The binder covers a largely hydrophobic patch on the bacterial nucleoid-associated protein HCH52_08305, formed by one face of a helix together with the neighboring strands and loops. Leucine, isoleucine and valine side chains make up much of this surface, with glutamine, asparagine and histidine among them. The binder is a helical minibinder of 94 residues that meets the patch with its second and third helices. All structures and binding effects described here are computed, not measured.

Target sequence: MGGFPGGNMNQLLQQAQKMQKDMAKAQEELANMVVEASSGGGLVTCRMNGEHQLTELQINPEALNAEDAEMLQDAIITAVNEASHKLAAASEEKLGQFGALAKGL

Starting binder sequence: PSVAEEIDEHLRRAARVLRRLGRRFEEAGSPEEVEEIIAGTRELQRETARALLRALLEGDEERAEANLSVLEDAAYMIRRIKAKREEVARRLRQ

Structure prediction before any mutation:
């Protein structure tokens, strides 16, 4: 009076659990990443961690004394945006294989 | 107004702008809305970079750190907005 599909259900559950473990490992690796970006030919260098926090901003001291503040402003924005972009690219590289589930992160 | 009060007002304004852009981002459903949010976020980035440089030149480390934090948040917003722009563009092709 009705079957019990235990074999197929167990395989699907094991695959789902494995995918969750693989995704969690990839997320941990991303959280431990540090990316680096430079701009203005090296005038500005920054580092950003996997939590999207700037951990370092280095500005060439001679640029701080320069009259061209707009160029330095643009270099700062460029370096920070590039670091954020690199982090997003790394996230897609490591989590893209998990599809739409990873995009919720 | 004192220097401390001016710093607080600047930070409150920047935080208020980010919250407003974030709410508009969550509700945005058209290309025009997305482009307005992009423009607003970029304007905030330029204002904040200017404030950061002024703080660095004046030796005001506290103000510099506060502005750097705003740049951090604005860069995050830009990343999210770019993904939204692509989503909206895809829907228009249908």
């Amino acid at each position: 009076m009705g079957g019990f599909p235990g074999g197929n259900m167990n395989q699907l559950l094991q695959q789902a659990q494995k995918m969750q473990k693989d995704m969690a490992k990839a997320q941990e690796e991303l959280a431990n990443m540090v990316v680096e970006a430079s701009s203005g030919g090296g005038l500005v260098t920054c580092r950003m961690n996997g939590e999207h926090q700037l951990t370092e901003l280095q500005i060439n001291p001679e640029a701080l004394n320069a009259e061209d503040a707009e160029m330095l402003q643009d270099a700062i924005i460029t370096a920070v945006n590039e670091a954020s972009h690199k982090l997003a690219a790394a996230s897609e590289e490591k989590l893209g294989q998990f599809g739409a589930l990873a995009k919720g992160l | 107004p004192s220097v401390a009060e001016e710093i607080d007002e600047h930070l409150r304004r920047a935080a208020r702008v980010l919250r407003r852009l974030g709410r508009r981002f969550e509700e945005a459903g058209s290309p025009e809305e997305v482009e307005e949010i992009i423009a607003g976020t970029r304007e905030l980035q330029r204002e904040t970079a200017r404030a950061l440089l002024r703080a660095l030149l004046e030796g005001d480390e506290e103000r510099a750190e506060a502005n750097l934090s705003v740049l951090e948040d604005a860069a995050y917003m830009i990343r999210r907005i770019k993904a939204k722009r692509e989503e909206v563009a895809r829907r228009l092709r249908q």

Each variant is built on and compared with the template, meaning the best design so far, which is initially the starting sequence.

The first variant changes binder Glu72 to Ile and Tyr76 to Phe, both in helix 3. Glu72 touches target His52, Gln53 and Leu54 and hydrogen-bonds to the Leu54 backbone, while Tyr76 rests on His52. Predicted affinity falls, and no reliable binding arrangement emerges. Both substitutions remove polar groups, but their effects cannot be separated.

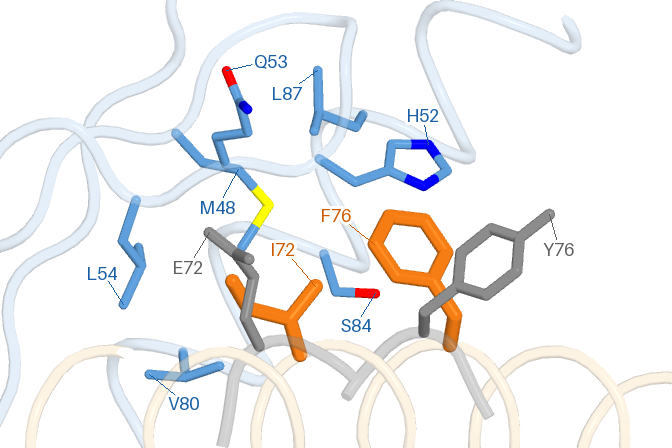
Glu72 to Ile and Tyr76 to Phe near target His52, Gln53 and Leu54, with old side chains gray, new ones orange and target residues blue. Dashes in these pictures mark polar contacts in a single prediction; the description keeps to bonds found in a majority of the models.

In helix 2, binder Ala49 sits against target Gln73 and Ile77. Changing Ala49 to Thr is strongly disfavored by the calculation, which can no longer place the binder with confidence. The helices probably approach too closely here for a branched side chain.

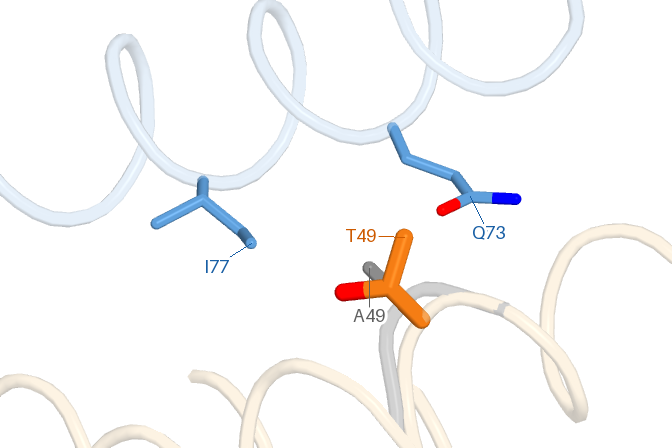
Ala49 to Thr, laid onto the template's pose beside target Gln73 and Ile77.

Glu72 to Leu, made alone, replaces the binder side chain that reaches the target loop from His52 to Leu54. The modelled interface deteriorates, and its geometry becomes uncertain. Leucine's forked end may be harder to accommodate beside this loop than a flexible glutamate.

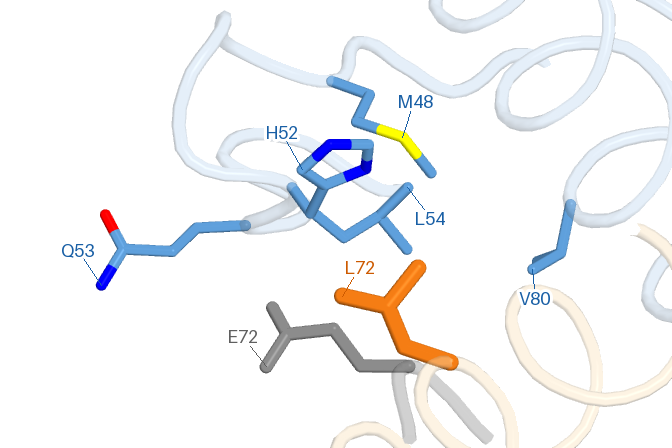
Glu72 to Leu beside target His52, Gln53 and Leu54.

Another variant pairs Leu52 to Met in helix 2 with Tyr76 to Asn in helix 3. The original residues contact target Ile76 and His52, respectively. Predicted affinity falls sharply, leaving no dependable model of the complex. A more flexible methionine, the loss of the aromatic ring, or both could loosen the fit.

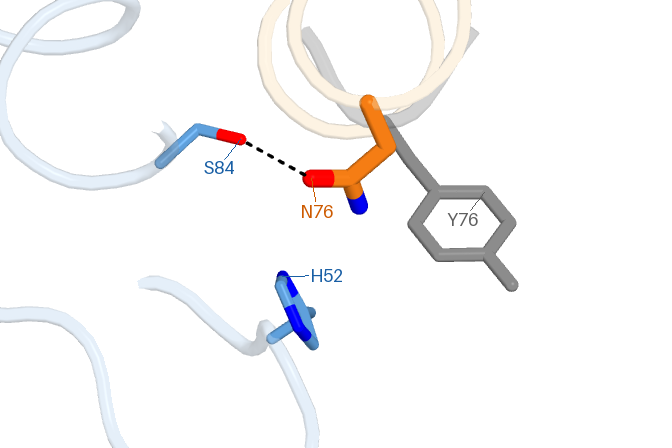
Tyr76 to Asn near target His52 and Ser84.

Leu53 to Asn comes together with Arg79 to Trp. Binder Leu53, in helix 2, nestles among target Leu72, Gln73 and Ile76, and Arg79, in helix 3, reaches target Ala88. The pair is predicted to diminish binding greatly, and the binder's position is unresolved. A polar amide may suit the hydrophobic surroundings poorly, though the bulky tryptophan could also contribute.

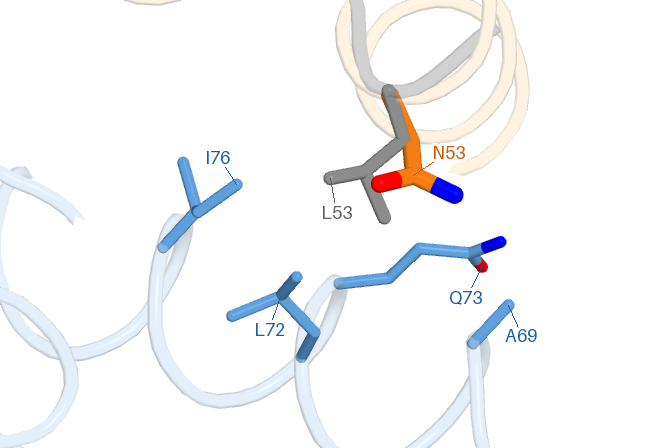
Leu53 to Asn, superimposed on the template's pose among target Leu72, Gln73 and Ile76.

Tyr76 to Asp exchanges the binder ring lying against target His52 for a short acidic side chain. The calculation strongly disfavors it and yields no trustworthy complex. Aspartate has little reach and is a poor helix former, either of which might explain the loss.

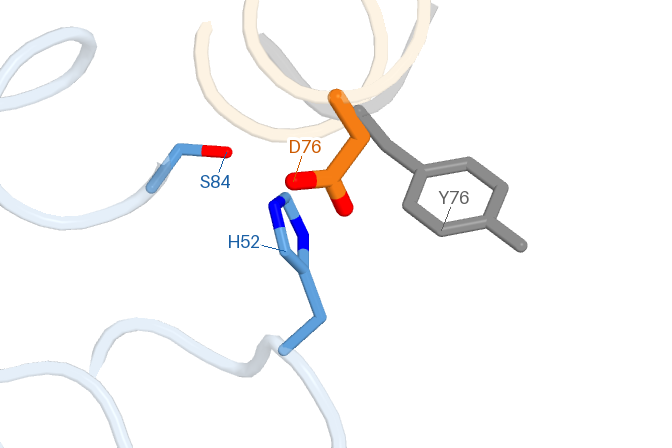
Tyr76 to Asp, laid onto the template's pose near target His52 and Ser84.

Within helix 2, Leu52 to Met is now combined with Leu56 to Val. Binder Leu52 leans on target Ile76, whereas Leu56 only grazes target Ile59. The modelled interface deteriorates severely, with no clear docking arrangement. Both variants containing Met52 fare badly, which casts suspicion on it, but neither tests it alone.

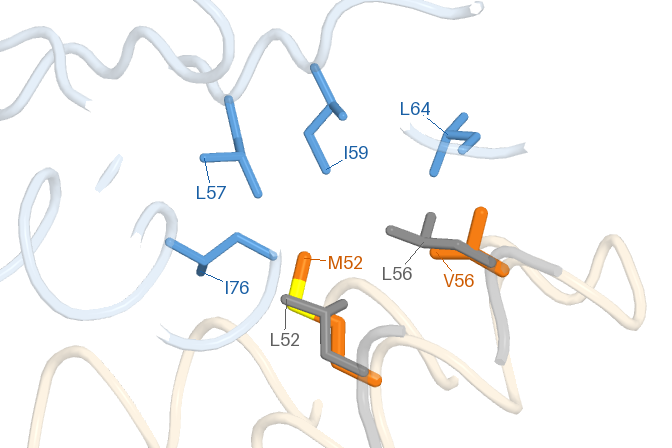
Leu52 to Met and Leu56 to Val, overlaid on the template's pose near target Ile59, Leu64 and Ile76.

Binder Gln45, in helix 2, lies against target Ile77 and hydrogen-bonds to target Asn81. With Gln45 to Asn, predicted affinity falls steeply, and the contacts can no longer be assigned. The amide is retained on a side chain one carbon shorter, so reach probably matters here.

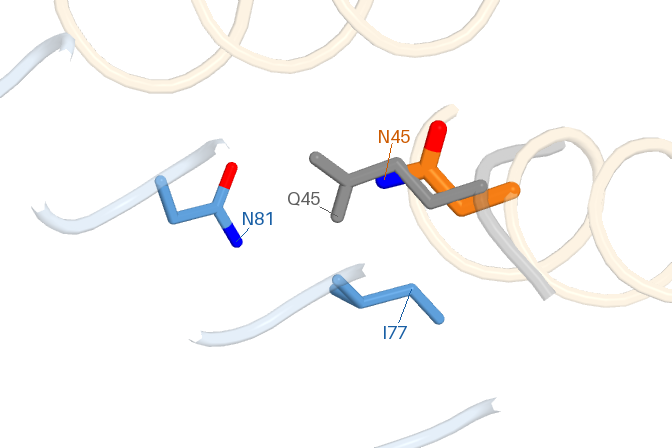
Gln45 to Asn, laid onto the template's pose beside target Ile77 and Asn81.

Glu72 to Ala trims to a methyl group the binder residue that touches target His52, Gln53 and Leu54. Predicted affinity rises greatly, and this variant becomes the template. Ala72 keeps only the Leu54 contact and gives up the hydrogen bond, while binder Ala75 now meets target Val80. A small side chain likely lets helix 3 settle closer without burying a charge. That reading also fits the poorer results with leucine and isoleucine, which are nonpolar but larger.

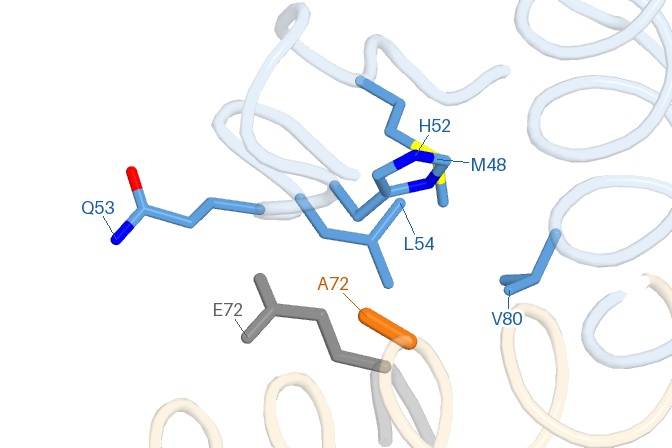
Glu72 to Ala with target His52, Gln53, Leu54 and Val80.

On this template, binder Arg50 in helix 2 just brushes target Gln73. Arg50 to Leu is predicted to diminish binding and is not kept. Leu50 does contact Gln73, and binder Arg46 gains a backbone hydrogen bond to Gln73 and a contact with target Ile77, but binder Ala75 loses target Val80. The binder may tilt toward helix 2 at the expense of helix 3, although the contacts alone do not settle this.

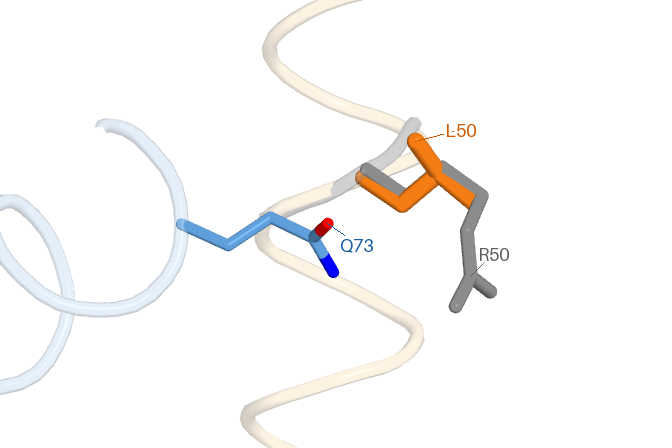
Arg50 to Leu beside target Gln73.

Leu53 to Arg is tried with Leu71 to Tyr. Binder Leu53 contacts target Leu72, Gln73 and Ile76, while Leu71, in helix 3, lightly skims target Leu54, Ile76 and Val80. The combination is heavily disfavored by the calculation and has no well-defined bound position. Either substitution could crowd a polar group into a hydrophobic area.

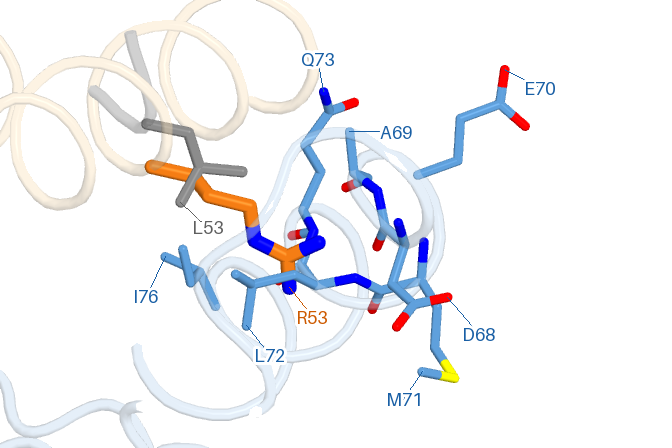
Leu53 to Arg, overlaid on the template's pose near target Ala69, Leu72, Gln73 and Ile76.

Ala49 to Tyr and Leu71 to Trp put an aromatic ring on each contacting helix, where the alanine meets target Gln73 and Ile77 and the leucine sits just within reach of Leu54, Ile76 and Val80. Predicted affinity falls far below the template's, and no convincing complex forms in the model. There is probably too little room for one or both rings.

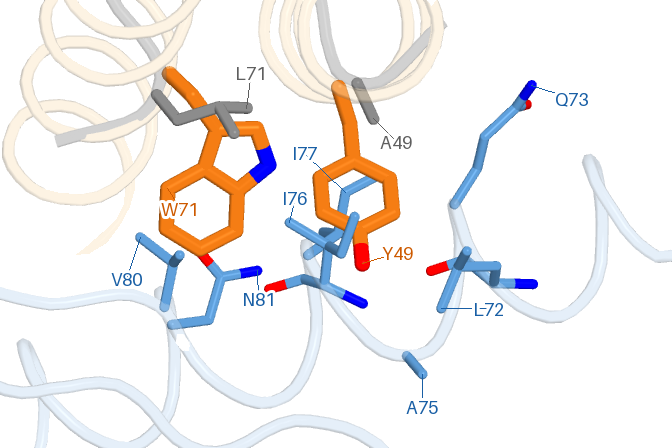
Ala49 to Tyr and Leu71 to Trp, laid onto the template's pose against target Gln73, Ile76, Ile77 and Val80.

Ala49 to Tyr by itself isolates the change opposite target Gln73 and Ile77. Again the modelled interface deteriorates badly, leaving the binder's placement in doubt. Together with the threonine result, this suggests that position 49 has space for little more than a methyl group.

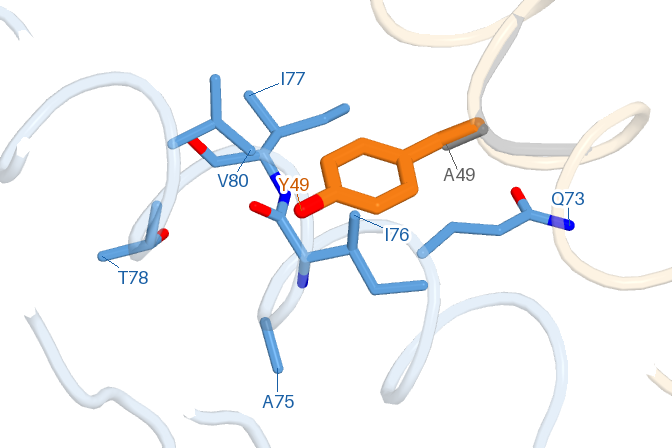
Ala49 to Tyr, superimposed on the template's pose near target Gln73, Ile76 and Ile77.

Leu71 to Phe alters only the binder residue in glancing contact with target Leu54, Ile76 and Val80. It is predicted to diminish binding sharply, and the new contacts cannot be established. Since phenylalanine is also hydrophobic, size or shape is the likely problem: a light contact need not mean there is room to fill.

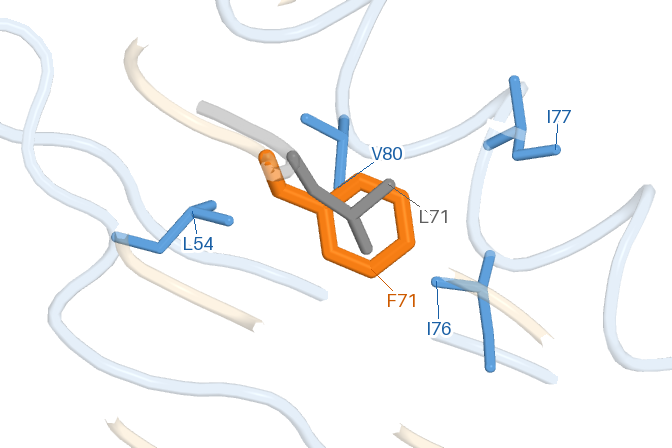
Leu71 to Phe, laid onto the template's pose among target Leu54, Ile76 and Val80.

Leu53 to Val shortens the binder side chain facing target Leu72, Gln73 and Ile76. The calculation strongly favors it, and it joins Ala72 in the template. Val53 keeps Leu72 and Gln73 and trades Ile76 for target Ala69. Binder Arg50 now rests on Gln73 and binder Leu57 reaches target Asn65, although Ala75 loses touch with target Val80 and Asn81. A compact hydrophobic residue may let this end of helix 2 seat more snugly.

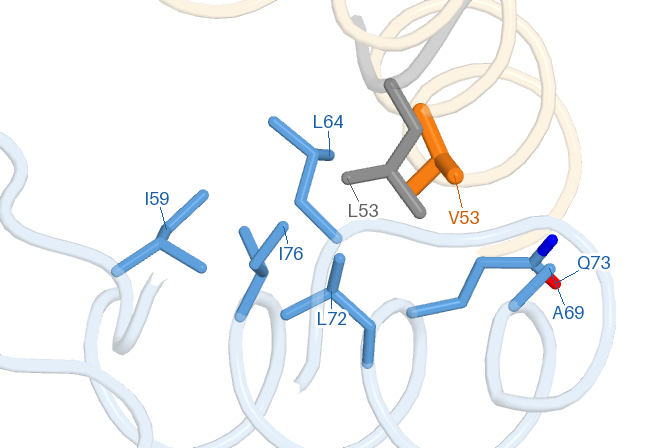
Leu53 to Val among target Ala69, Leu72, Gln73 and Ile76.

In helix 3, binder Leu68 lies against target Leu54 and Leu57. Leu68 to Ile leaves predicted affinity essentially unchanged, so the template keeps leucine. Isoleucine touches the same residues, suggesting that this spot accepts either branching pattern.

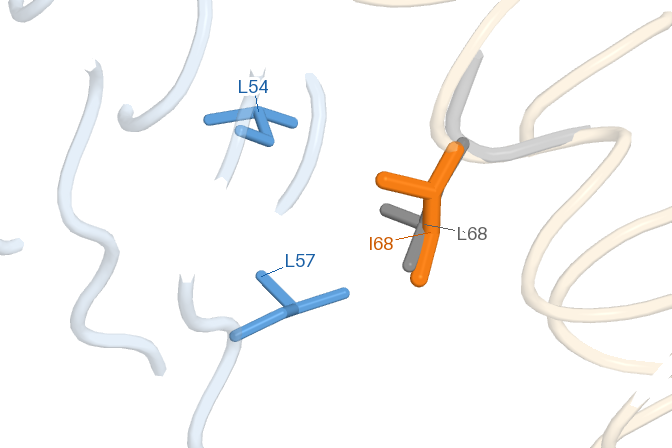
Leu68 to Ile beside target Leu54 and Leu57.

Arg79 to Glu and Ile81 to Ala both lie in helix 3. In the template, Arg79 hydrogen-bonds to target His52 and touches Ser84 and Ala88, while Ile81 makes no consistent target contact. The pair is predicted to boost binding and is carried forward. Glu79 retains Ser84 and Ala88 and now contacts and hydrogen-bonds to target His85 in place of His52. Binder Ala75 also regains target Val80 and Asn81. Pairing a carboxylate with histidine plausibly helps, but an indirect contribution from Ala81 cannot be excluded.

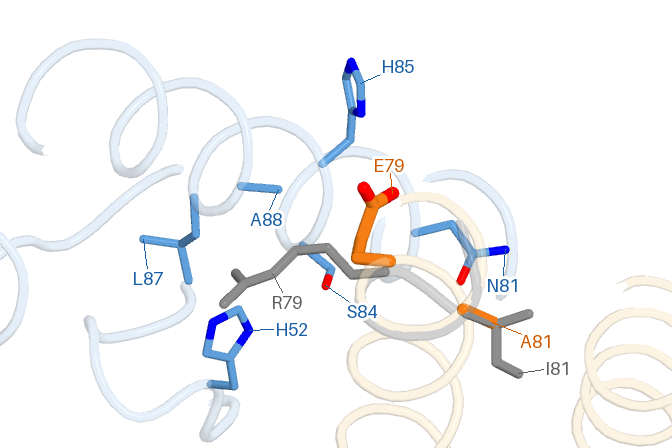
Arg79 to Glu and Ile81 to Ala with target His52, Ser84, His85 and Ala88.

Tyr76 to Glu places a carboxylate where the binder's ring meets target His52. The modelled interface holds about steady, and tyrosine stays in the template. Glu76 preserves the His52 contact, so a ring appears dispensable. Glutamate's greater length and helix preference may explain the contrast with aspartate, though that was tested on an earlier template.

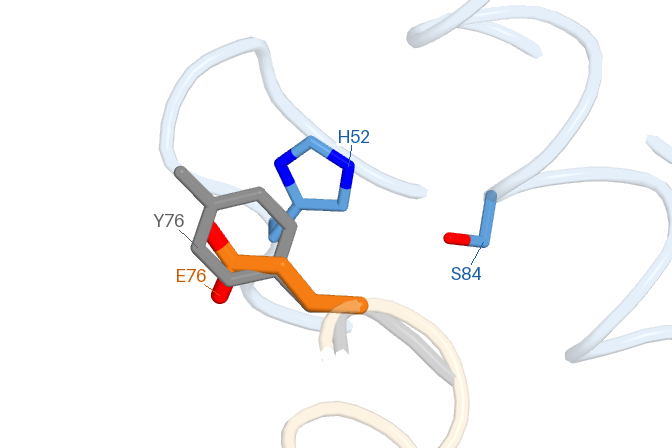
Tyr76 to Glu near target His52 and Ser84.

The best design overall carries Leu53 to Val, Glu72 to Ala, Arg79 to Glu and Ile81 to Ala. The calculation favors it by a wide margin over the start and models its interface with confidence.

Final binder sequence: PSVAEEIDEHLRRAARVLRRLGRRFEEAGSPEEVEEIIAGTRELQRETARALVRALLEGDEERAEANLSVLADAAYMIERAKAKREEVARRLRQ

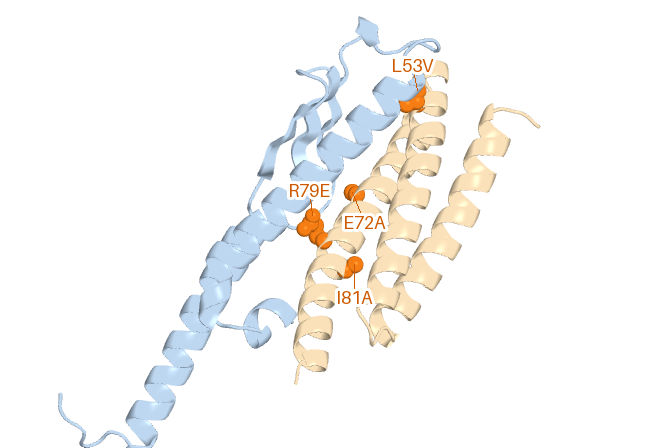
The whole final complex, with the target pale blue, the binder pale orange and the side chains that differ from the start as orange spheres.

Against this target, the predictions favor two helices that lie close to the surface on compact side chains. On binder helix 2, that means a glutamine at 45 long enough to reach target Asn81, alanine at 49 against target Gln73 and Ile77, and valine at 53 beside target Ala69 and Leu72. Binder leucines at 52, 56 and 57 supply hydrophobic contact with target Ile76 and Leu64.

On binder helix 3, they favor leucine or isoleucine at 68 and alanine at 72 against target Leu54, with Ala75 lying against target Val80 and Asn81 and making a backbone hydrogen bond to Ser84. Binder position 76 can meet target His52 with tyrosine or glutamate, and glutamate at 79, tested only alongside Ala81, pairs with target His85. The predictions argue against enlarging binder positions 49 and 71, placing a branched hydrophobic residue at 72, shortening Gln45, or using leucine at 50 or aspartate at 76. Polar or charged residues at 53 also look unfavorable, though that evidence comes only from paired substitutions.